# Reading a nanobody interface on serine acetyltransferase

The target is serine acetyltransferase from Gammaproteobacteria.

Target sequence: MWELIFSDVYRWEGNKRITSLFKCFLKYKGFRFAIFLRFASSTANVPVINIISKLLYALAKIIYTTDINFRCSMGPGFRIHHVFCTTWGPGVKIGANFTALHNVTIAGVNDKYPQIGDNVYIGTGSCILGDVKIGNNVTVGAHTLVNKDVPDNAVVVGSPFRIISYKGSSNMIKNPLPL

Starting nanobody, numbered sequentially along its chain: QVQLVESGGGSVQAGGSLRLSCAASGNTLDFGVMGWFRQAPGKEREGVAALKTYTDDTYYADSVKGRFTVSLDNAKNTVYLQMNSLKPEDTALYYCAAAGVLRPSFEKFLENPDYWGQGTQVTVSA

Modelled complex:
């Protein structure tokens, strides 16, 4: 758990110092939400502690008006901006250095959920639906519907999406963990 | 302290199947990649199969592709290797290995994983 939390600090501050942990906690609500998410996820199968962590997470979902299922798999280096009105289903799996803005839906269709690679950026208001795979180094623009697989390095926009380039996501991912 | 414990090795005739298991134990079980290596007598250790723990991405060596399947039970921190259509050339000591959560790269895992098991022998008779 602590390695993951400090990997999230790195995404905000470019370092893993204890002083940066304190700064991130006071300054960034996306980071505070990530702590609750990682606590609920890491303790889900630990008796007694899981009751406490689930109660804290239920409160966090109310406070931040956000419904990310703690069974969603989230790799290291998670950064969410403006954590608000965001819903991710329980079967969603996400790699390292994930960046999302607010109002992002990642949901399953017929119990099949999106799979998202490393270094992916999801712009505000986008929907990722069903049995789709988003590759590595992908940028999803604002208000984009992803209902088909997205190849590595693609930049996609629109509803339904179209690929507008293969320039990747490096200019959108701040402070990426070295993978 | 992390421990990886393999089981399921043994002897089988060519064309048979085996399922290897590797249970991880320790205080903190945050891995980025888990997988399997093997070392045949007189040969260098080689990567066989691996998976990223946070996604469904898998790696297979060309020599085992289509015959072996790697899978993970996150609730039990256990990685499996289903070996089908076994050949005498698959005879080796099979090692479980893992990389820490901040190293989710197949390339770095295959080069130098962070943790190793003791190995389990697989012998395939002609």

Each structure and binding change below is a model's prediction rather than a measurement.

## CDR2 and CDR3 against the target

The first candidate carries Y54V in the binder's CDR2 loop and is predicted to bind far worse than the starting design, our initial reference. Tyr54 lies against the target's Met74 and Gly75, while its backbone hydrogen-bonds to Ser73 in the same target loop. With valine, the model cannot place the binder reliably. Glycine leaves a flat stretch of exposed backbone that suits an aromatic ring, and a short, branched side chain probably cannot cover it.

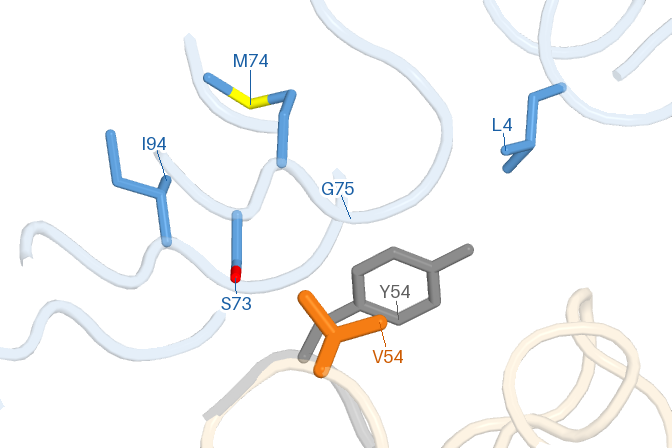
Y54V beside target Ser73, Met74 and Gly75, with the old side chain in gray, the new one in orange and target residues in blue. Only one of the repeated predictions is pictured each time, with dashes for its possible hydrogen bonds; only those that persist from model to model count as bonds in the text.

K108E, in CDR3, is computed to be strongly unfavorable. Lys108 rests against Leu179, the target's last residue, and donates a hydrogen bond to its backbone. The glutamate version has no dependable docked position. Glutamate cannot donate that bond, and its negative charge may be repelled by the carboxylate that ends the target chain.

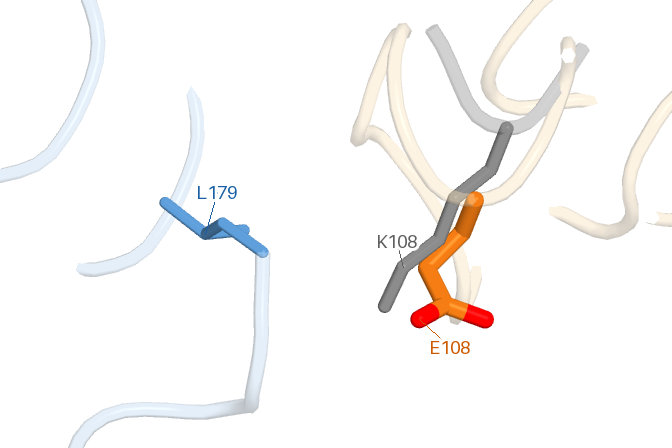
K108E next to the target's Leu179.

With V101H, also in CDR3, predicted binding is sharply reduced. Val101 sits against Glu3 and Leu4 in the target's N-terminal helix, and histidine leaves the model unsure how the proteins meet. A larger, more polar ring is plausibly a poor fit where a compact hydrocarbon meets the helix.

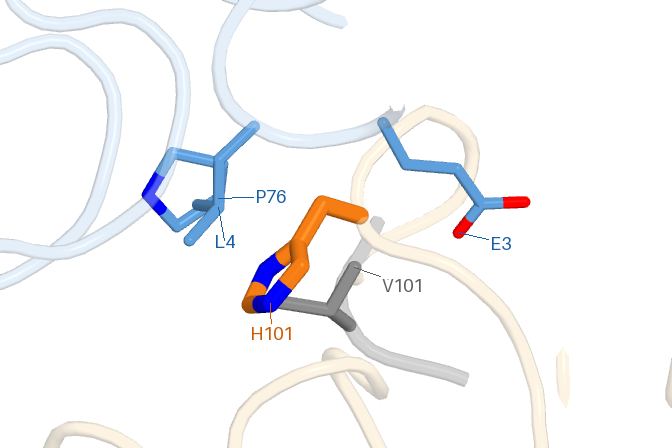
V101H among target Glu3, Leu4 and Pro76.

Back in CDR2, Y54G scores far below the reference, and no convincing complex emerges. Glycine still has the backbone atoms that could bond to the target's Ser73, but it offers no side chain to Met74 and Gly75. Together with the valine result, this suggests that the ring's packing matters, although glycine may also loosen the loop.

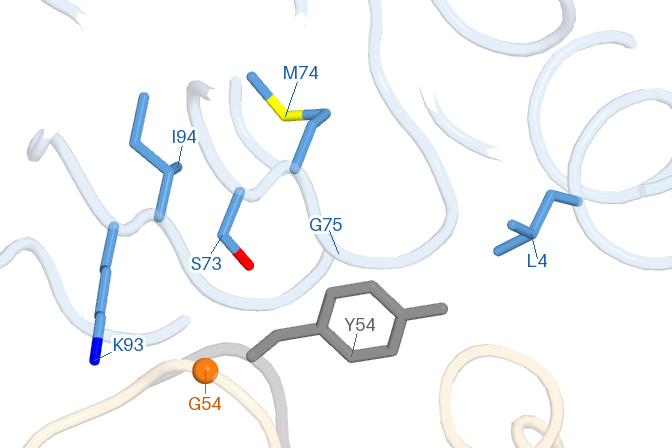
Y54G laid onto the earlier design's pose, near target Ser73, Met74 and Gly75.

The CDR3 swap V101M is expected to hurt binding badly. Valine's fit against the target's Glu3 and Leu4 gives way to an uncertain placement of the whole binder. Methionine is hydrophobic, so polarity alone cannot explain both results at this position. Like histidine, it reaches farther than valine, which points to limited room.

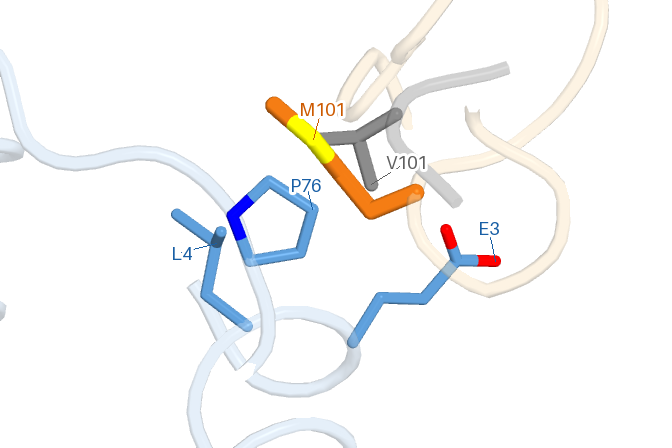
V101M with the target's Glu3, Leu4 and Pro76.

## The edge of CDR1

T28L leaves predicted binding essentially unchanged. Neither threonine nor leucine keeps a consistent contact with the target from this CDR1 position. Its neighbors do gain some: binder Asn27 hydrogen-bonds to the backbone of target Ser42, and binder Leu29 meets target Ser41. Those additions bring no clear computed benefit, and the starting design remains the reference.

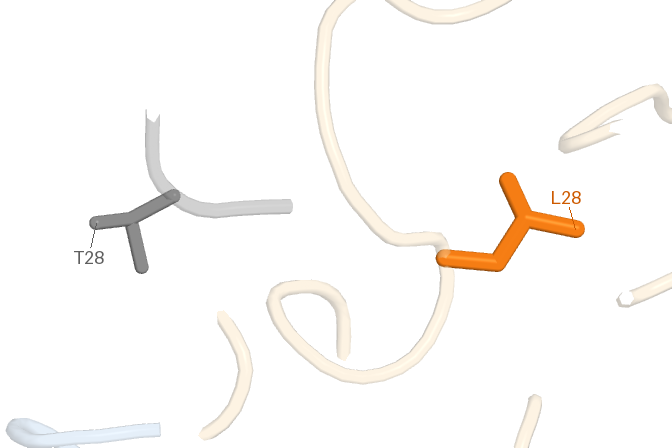
T28L with the old binder laid onto the new pose and no target residue close enough to draw.

## CDR2 and the target's Lys93 and Lys133

The candidate with T55I is predicted to bind worse. Thr55 only grazes the target's Lys93, Ile94, Gly95 and Ile116, whereas isoleucine presses against Lys93, Ile94 and Gly95. Binder Tyr54 also picks up target Pro76. Elsewhere, however, binder Asp57 loses its salt bridge to target Lys133, and binder Lys108 loses its hydrogen bond to target Leu179. One reading is that the bulkier residue gains local packing by nudging the binder out of its preferred seat.

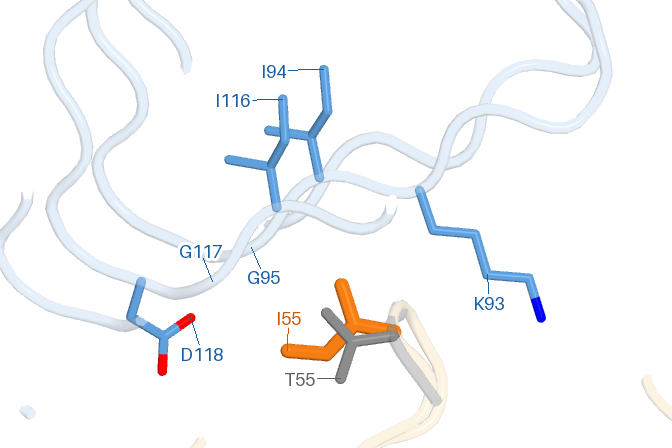
T55I facing target Lys93, Ile94, Gly95 and Ile116.

Further along CDR2, D57T scores about level with the reference and is not kept. Asp57 forms a salt bridge with the target's Lys133, while threonine finds no lasting partner. The bridge seems to contribute little, as is common for surface charges that interact nearly as well with water as with each other.

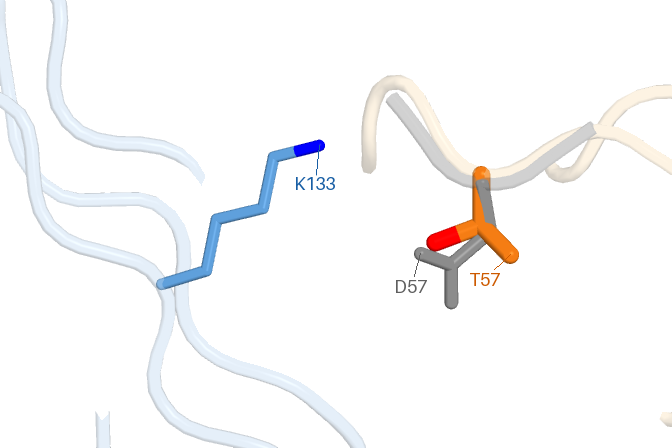
D57T beside the target's Lys133.

Next door, D56G is predicted to bind better, and this candidate becomes the reference. Asp56 both leans on the target's Lys93 and forms a salt bridge with it, whereas glycine hardly reaches that lysine. The contacts alone do not explain the gain. Glycine may let CDR2 turn with less strain, or it may spare the cost of stripping water from a charged group.

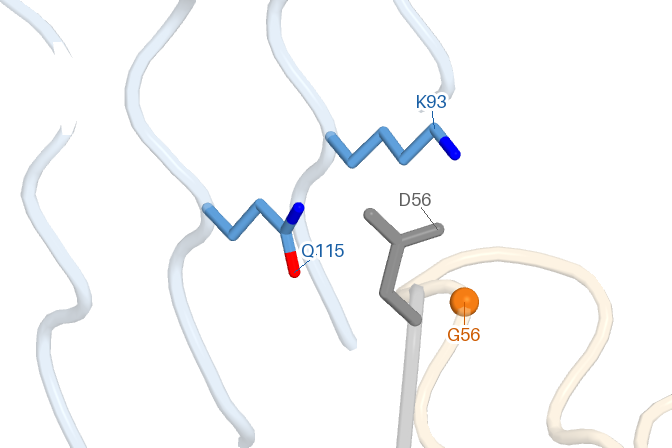
D56G near target Lys93 and Gln115.

## CDR3, from its base to the target's chain ends

Added to the Gly56 reference, A99L makes no appreciable difference to predicted binding and is left behind. Neither alanine nor leucine holds a contact with the target from the base of CDR3. Binder Lys108 does lose its hydrogen bond to the backbone of target Leu179, which suggests that this bond is dispensable by itself. The large predicted penalty for K108E may therefore owe more to charge reversal or lost packing.

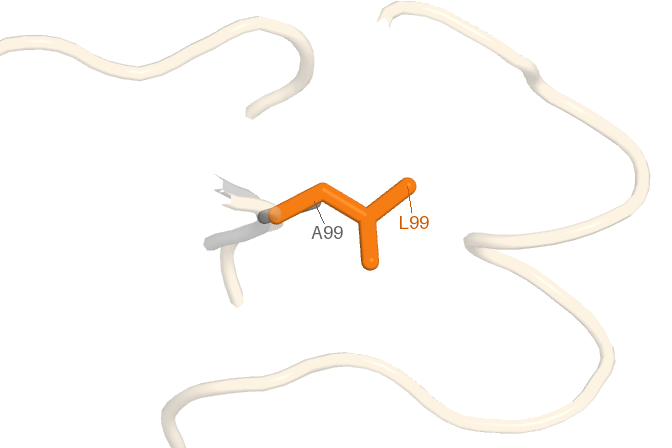
A99L, with no target residue within drawing distance.

V101P is computed to be favorable and joins D56G in the reference. Proline lies against the target's Glu3 and Leu4 just as valine does, so the gain involves no new partner at this position. It is compact and nonpolar, in keeping with the size limit suggested by histidine and methionine. Its ring also restricts the backbone, which may hold CDR3 in a shape ready to meet the helix.

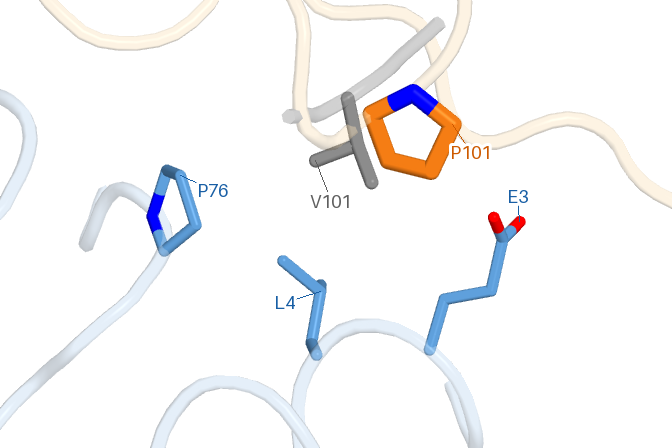
V101P against target Glu3, Leu4 and Pro76.

With P104Y, further along CDR3, predicted binding is reduced. Pro104 touches the target's Leu179, and tyrosine keeps that contact while extending to Pro76, Ala96 and Asp118. The wider footprint apparently comes at a price, perhaps the loss of proline's stiffness or the crowding of a charged aspartate by a large ring. Pro104 stays.

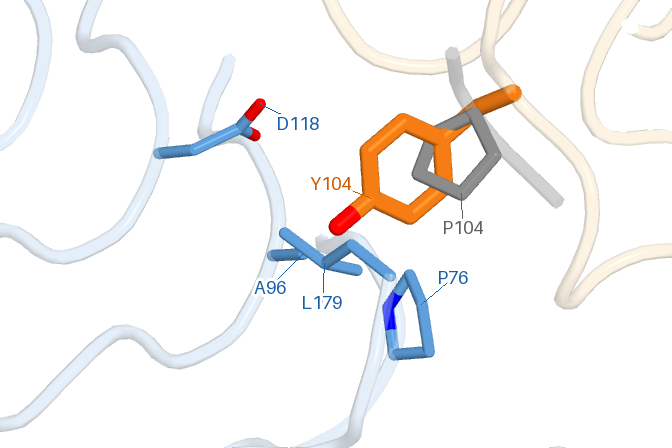
P104Y among the target's Pro76, Ala96, Asp118 and Leu179.

## Around the target's N-terminus

The CDR1 swap D30E scores below the reference. Asp30 hydrogen-bonds to the backbone of the target's Met1, but glutamate settles on no target residue. Binder Asn27 gains a hydrogen bond to the backbone of target Ser42, and the backbone of binder Asn74 gains one to target Asn45, while binder Lys108 stops packing against target Leu179. Because the charge is the same, reach is the likely issue: an extra methylene can carry a carboxylate past its partner.

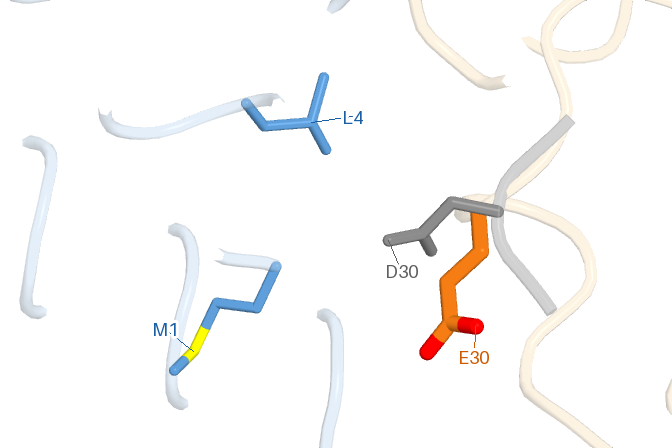
D30E near target Met1 and Leu4.

For L102T in CDR3, predicted binding is about the same, so the reference keeps leucine. Leu102 rests on the target's Pro76, and threonine preserves that contact while also touching Glu3. A smaller, more polar side chain appears to serve about equally well here, immediately beside the much choosier position 101.

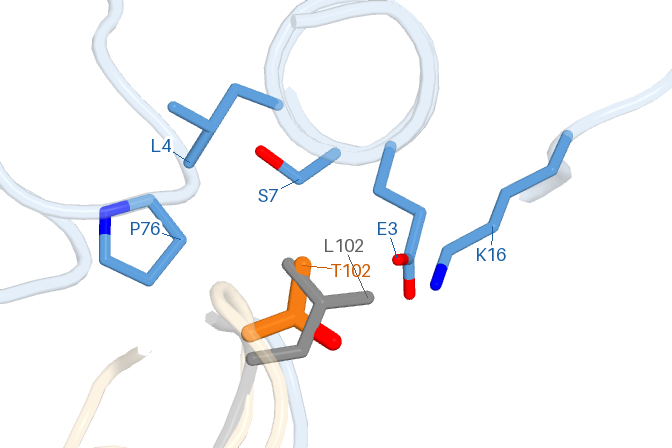
L102T with target residues including Glu3, Leu4 and Pro76.

## The CDR2 turn and the far end of CDR3

Y54T is expected to hurt binding severely. In the current reference, Tyr54 spans the target's Met74, Gly75 and Pro76 and retains its backbone hydrogen bond to Ser73. With threonine, the model finds no arrangement it can trust. Threonine has a hydroxyl, as tyrosine does, but it is shaped like valine and presumably leaves the same surface uncovered.

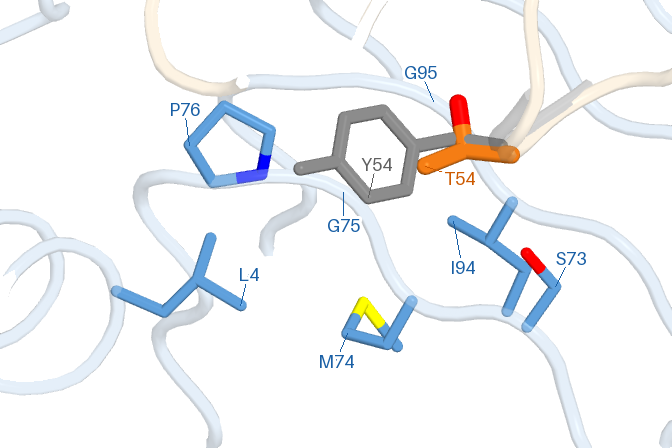
Y54T laid onto the earlier design's pose, beside target Ser73, Met74, Gly75 and Pro76.

Late in CDR3, E111R is computed to be roughly neutral and is not carried forward. Neither glutamate nor arginine engages the target in a sustained way. That probably explains why a charge reversal is tolerated here but not at binder Lys108, which meets the target directly.

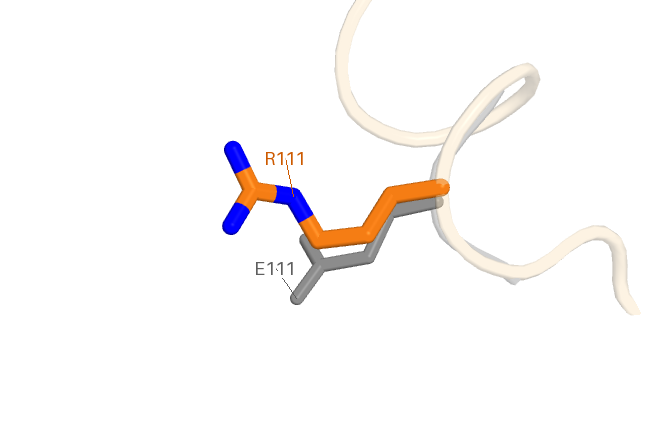
E111R, with no target residue near enough to be shown.

The candidate with Y54H in CDR2 scores far below the reference. Tyrosine's contacts along the target loop from Ser73 to Pro76 give way to a poorly defined complex. Histidine is flat and aromatic, but smaller and more polar. Taken with valine, glycine and threonine, it suggests that this patch needs the breadth of tyrosine's ring, and possibly its hydroxyl as well.

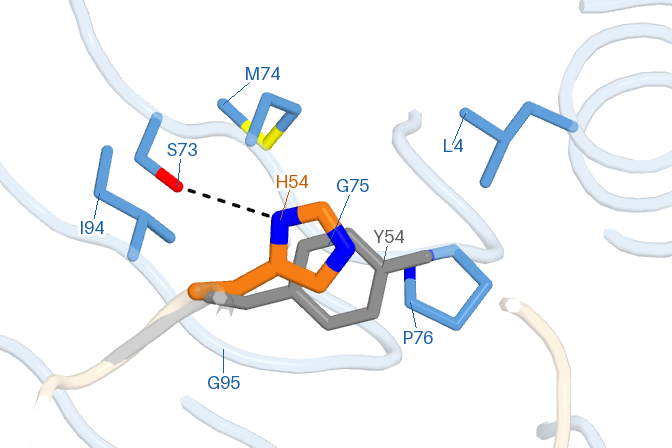
Y54H alongside the target's Ser73, Met74, Gly75 and Pro76.

One position on, T55N is predicted to bind far worse. In this reference, Thr55 uses its backbone to hydrogen-bond to the target's Gln115, and with asparagine the binder's position becomes uncertain. Asparagine could make the same backbone bond, so that contact does not account for the drop. Since isoleucine is also computed to be unfavorable, threonine's combination of small size, branching and a hydroxyl may be what suits this turn.

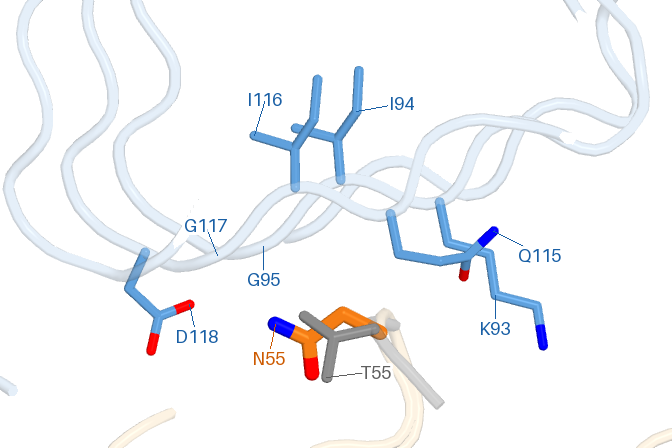
T55N near target Lys93, Gly95, Gln115 and Ile116.

## The interface as a whole

The best design carries D56G and V101P and is predicted to bind far better than the starting nanobody, with moderate confidence in its modelled interface.

Final sequence: QVQLVESGGGSVQAGGSLRLSCAASGNTLDFGVMGWFRQAPGKEREGVAALKTYTGDTYYADSVKGRFTVSLDNAKNTVYLQMNSLKPEDTALYYCAAAGPLRPSFEKFLENPDYWGQGTQVTVSA

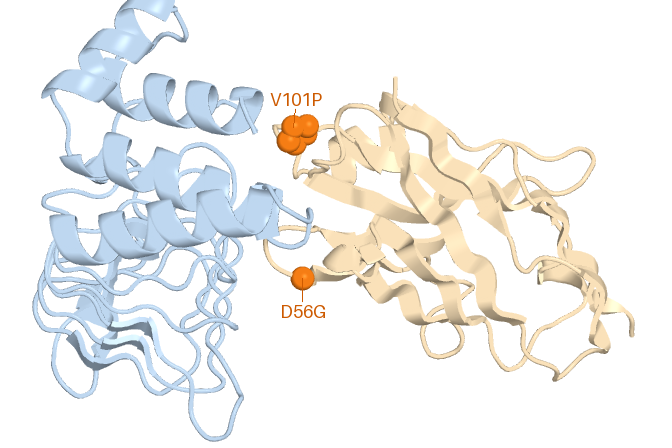
The final complex, with the target in pale blue, the binder in pale orange and the changes D56G and V101P as orange spheres.

The predictions favor a binder that holds this target mainly through CDR2 and CDR3. In CDR2, they call for the broad ring of Tyr54 over the target's Met74, Gly75 and Pro76, followed by threonine at 55 and glycine at 56. In CDR3, they favor a compact, nonpolar residue at 101 against the target's Glu3 and Leu4, with proline the best of those tried. Binder Pro104 and Lys108 are preferred at the target's terminal Leu179, and in CDR1 the short acidic side chain of Asp30 suits the backbone of target Met1.

Salt bridges appear to matter less. Those made by binder Asp56 and Asp57 can each be removed without a predicted penalty, and a starting bridge from binder Lys52 to target Asp118 is absent from the final interface. Binder positions 28, 57, 99, 102 and 111 each accept the one swap tried, with no clear gain.

What the predictions discourage is shrinking Tyr54, replacing Thr55 with isoleucine or asparagine, lengthening the side chain at 30 or 101, putting a bulky ring at 104, or placing a negative charge at 108. On this target they seem to reward closely fitting side chains and suitable loop shapes more than added contacts.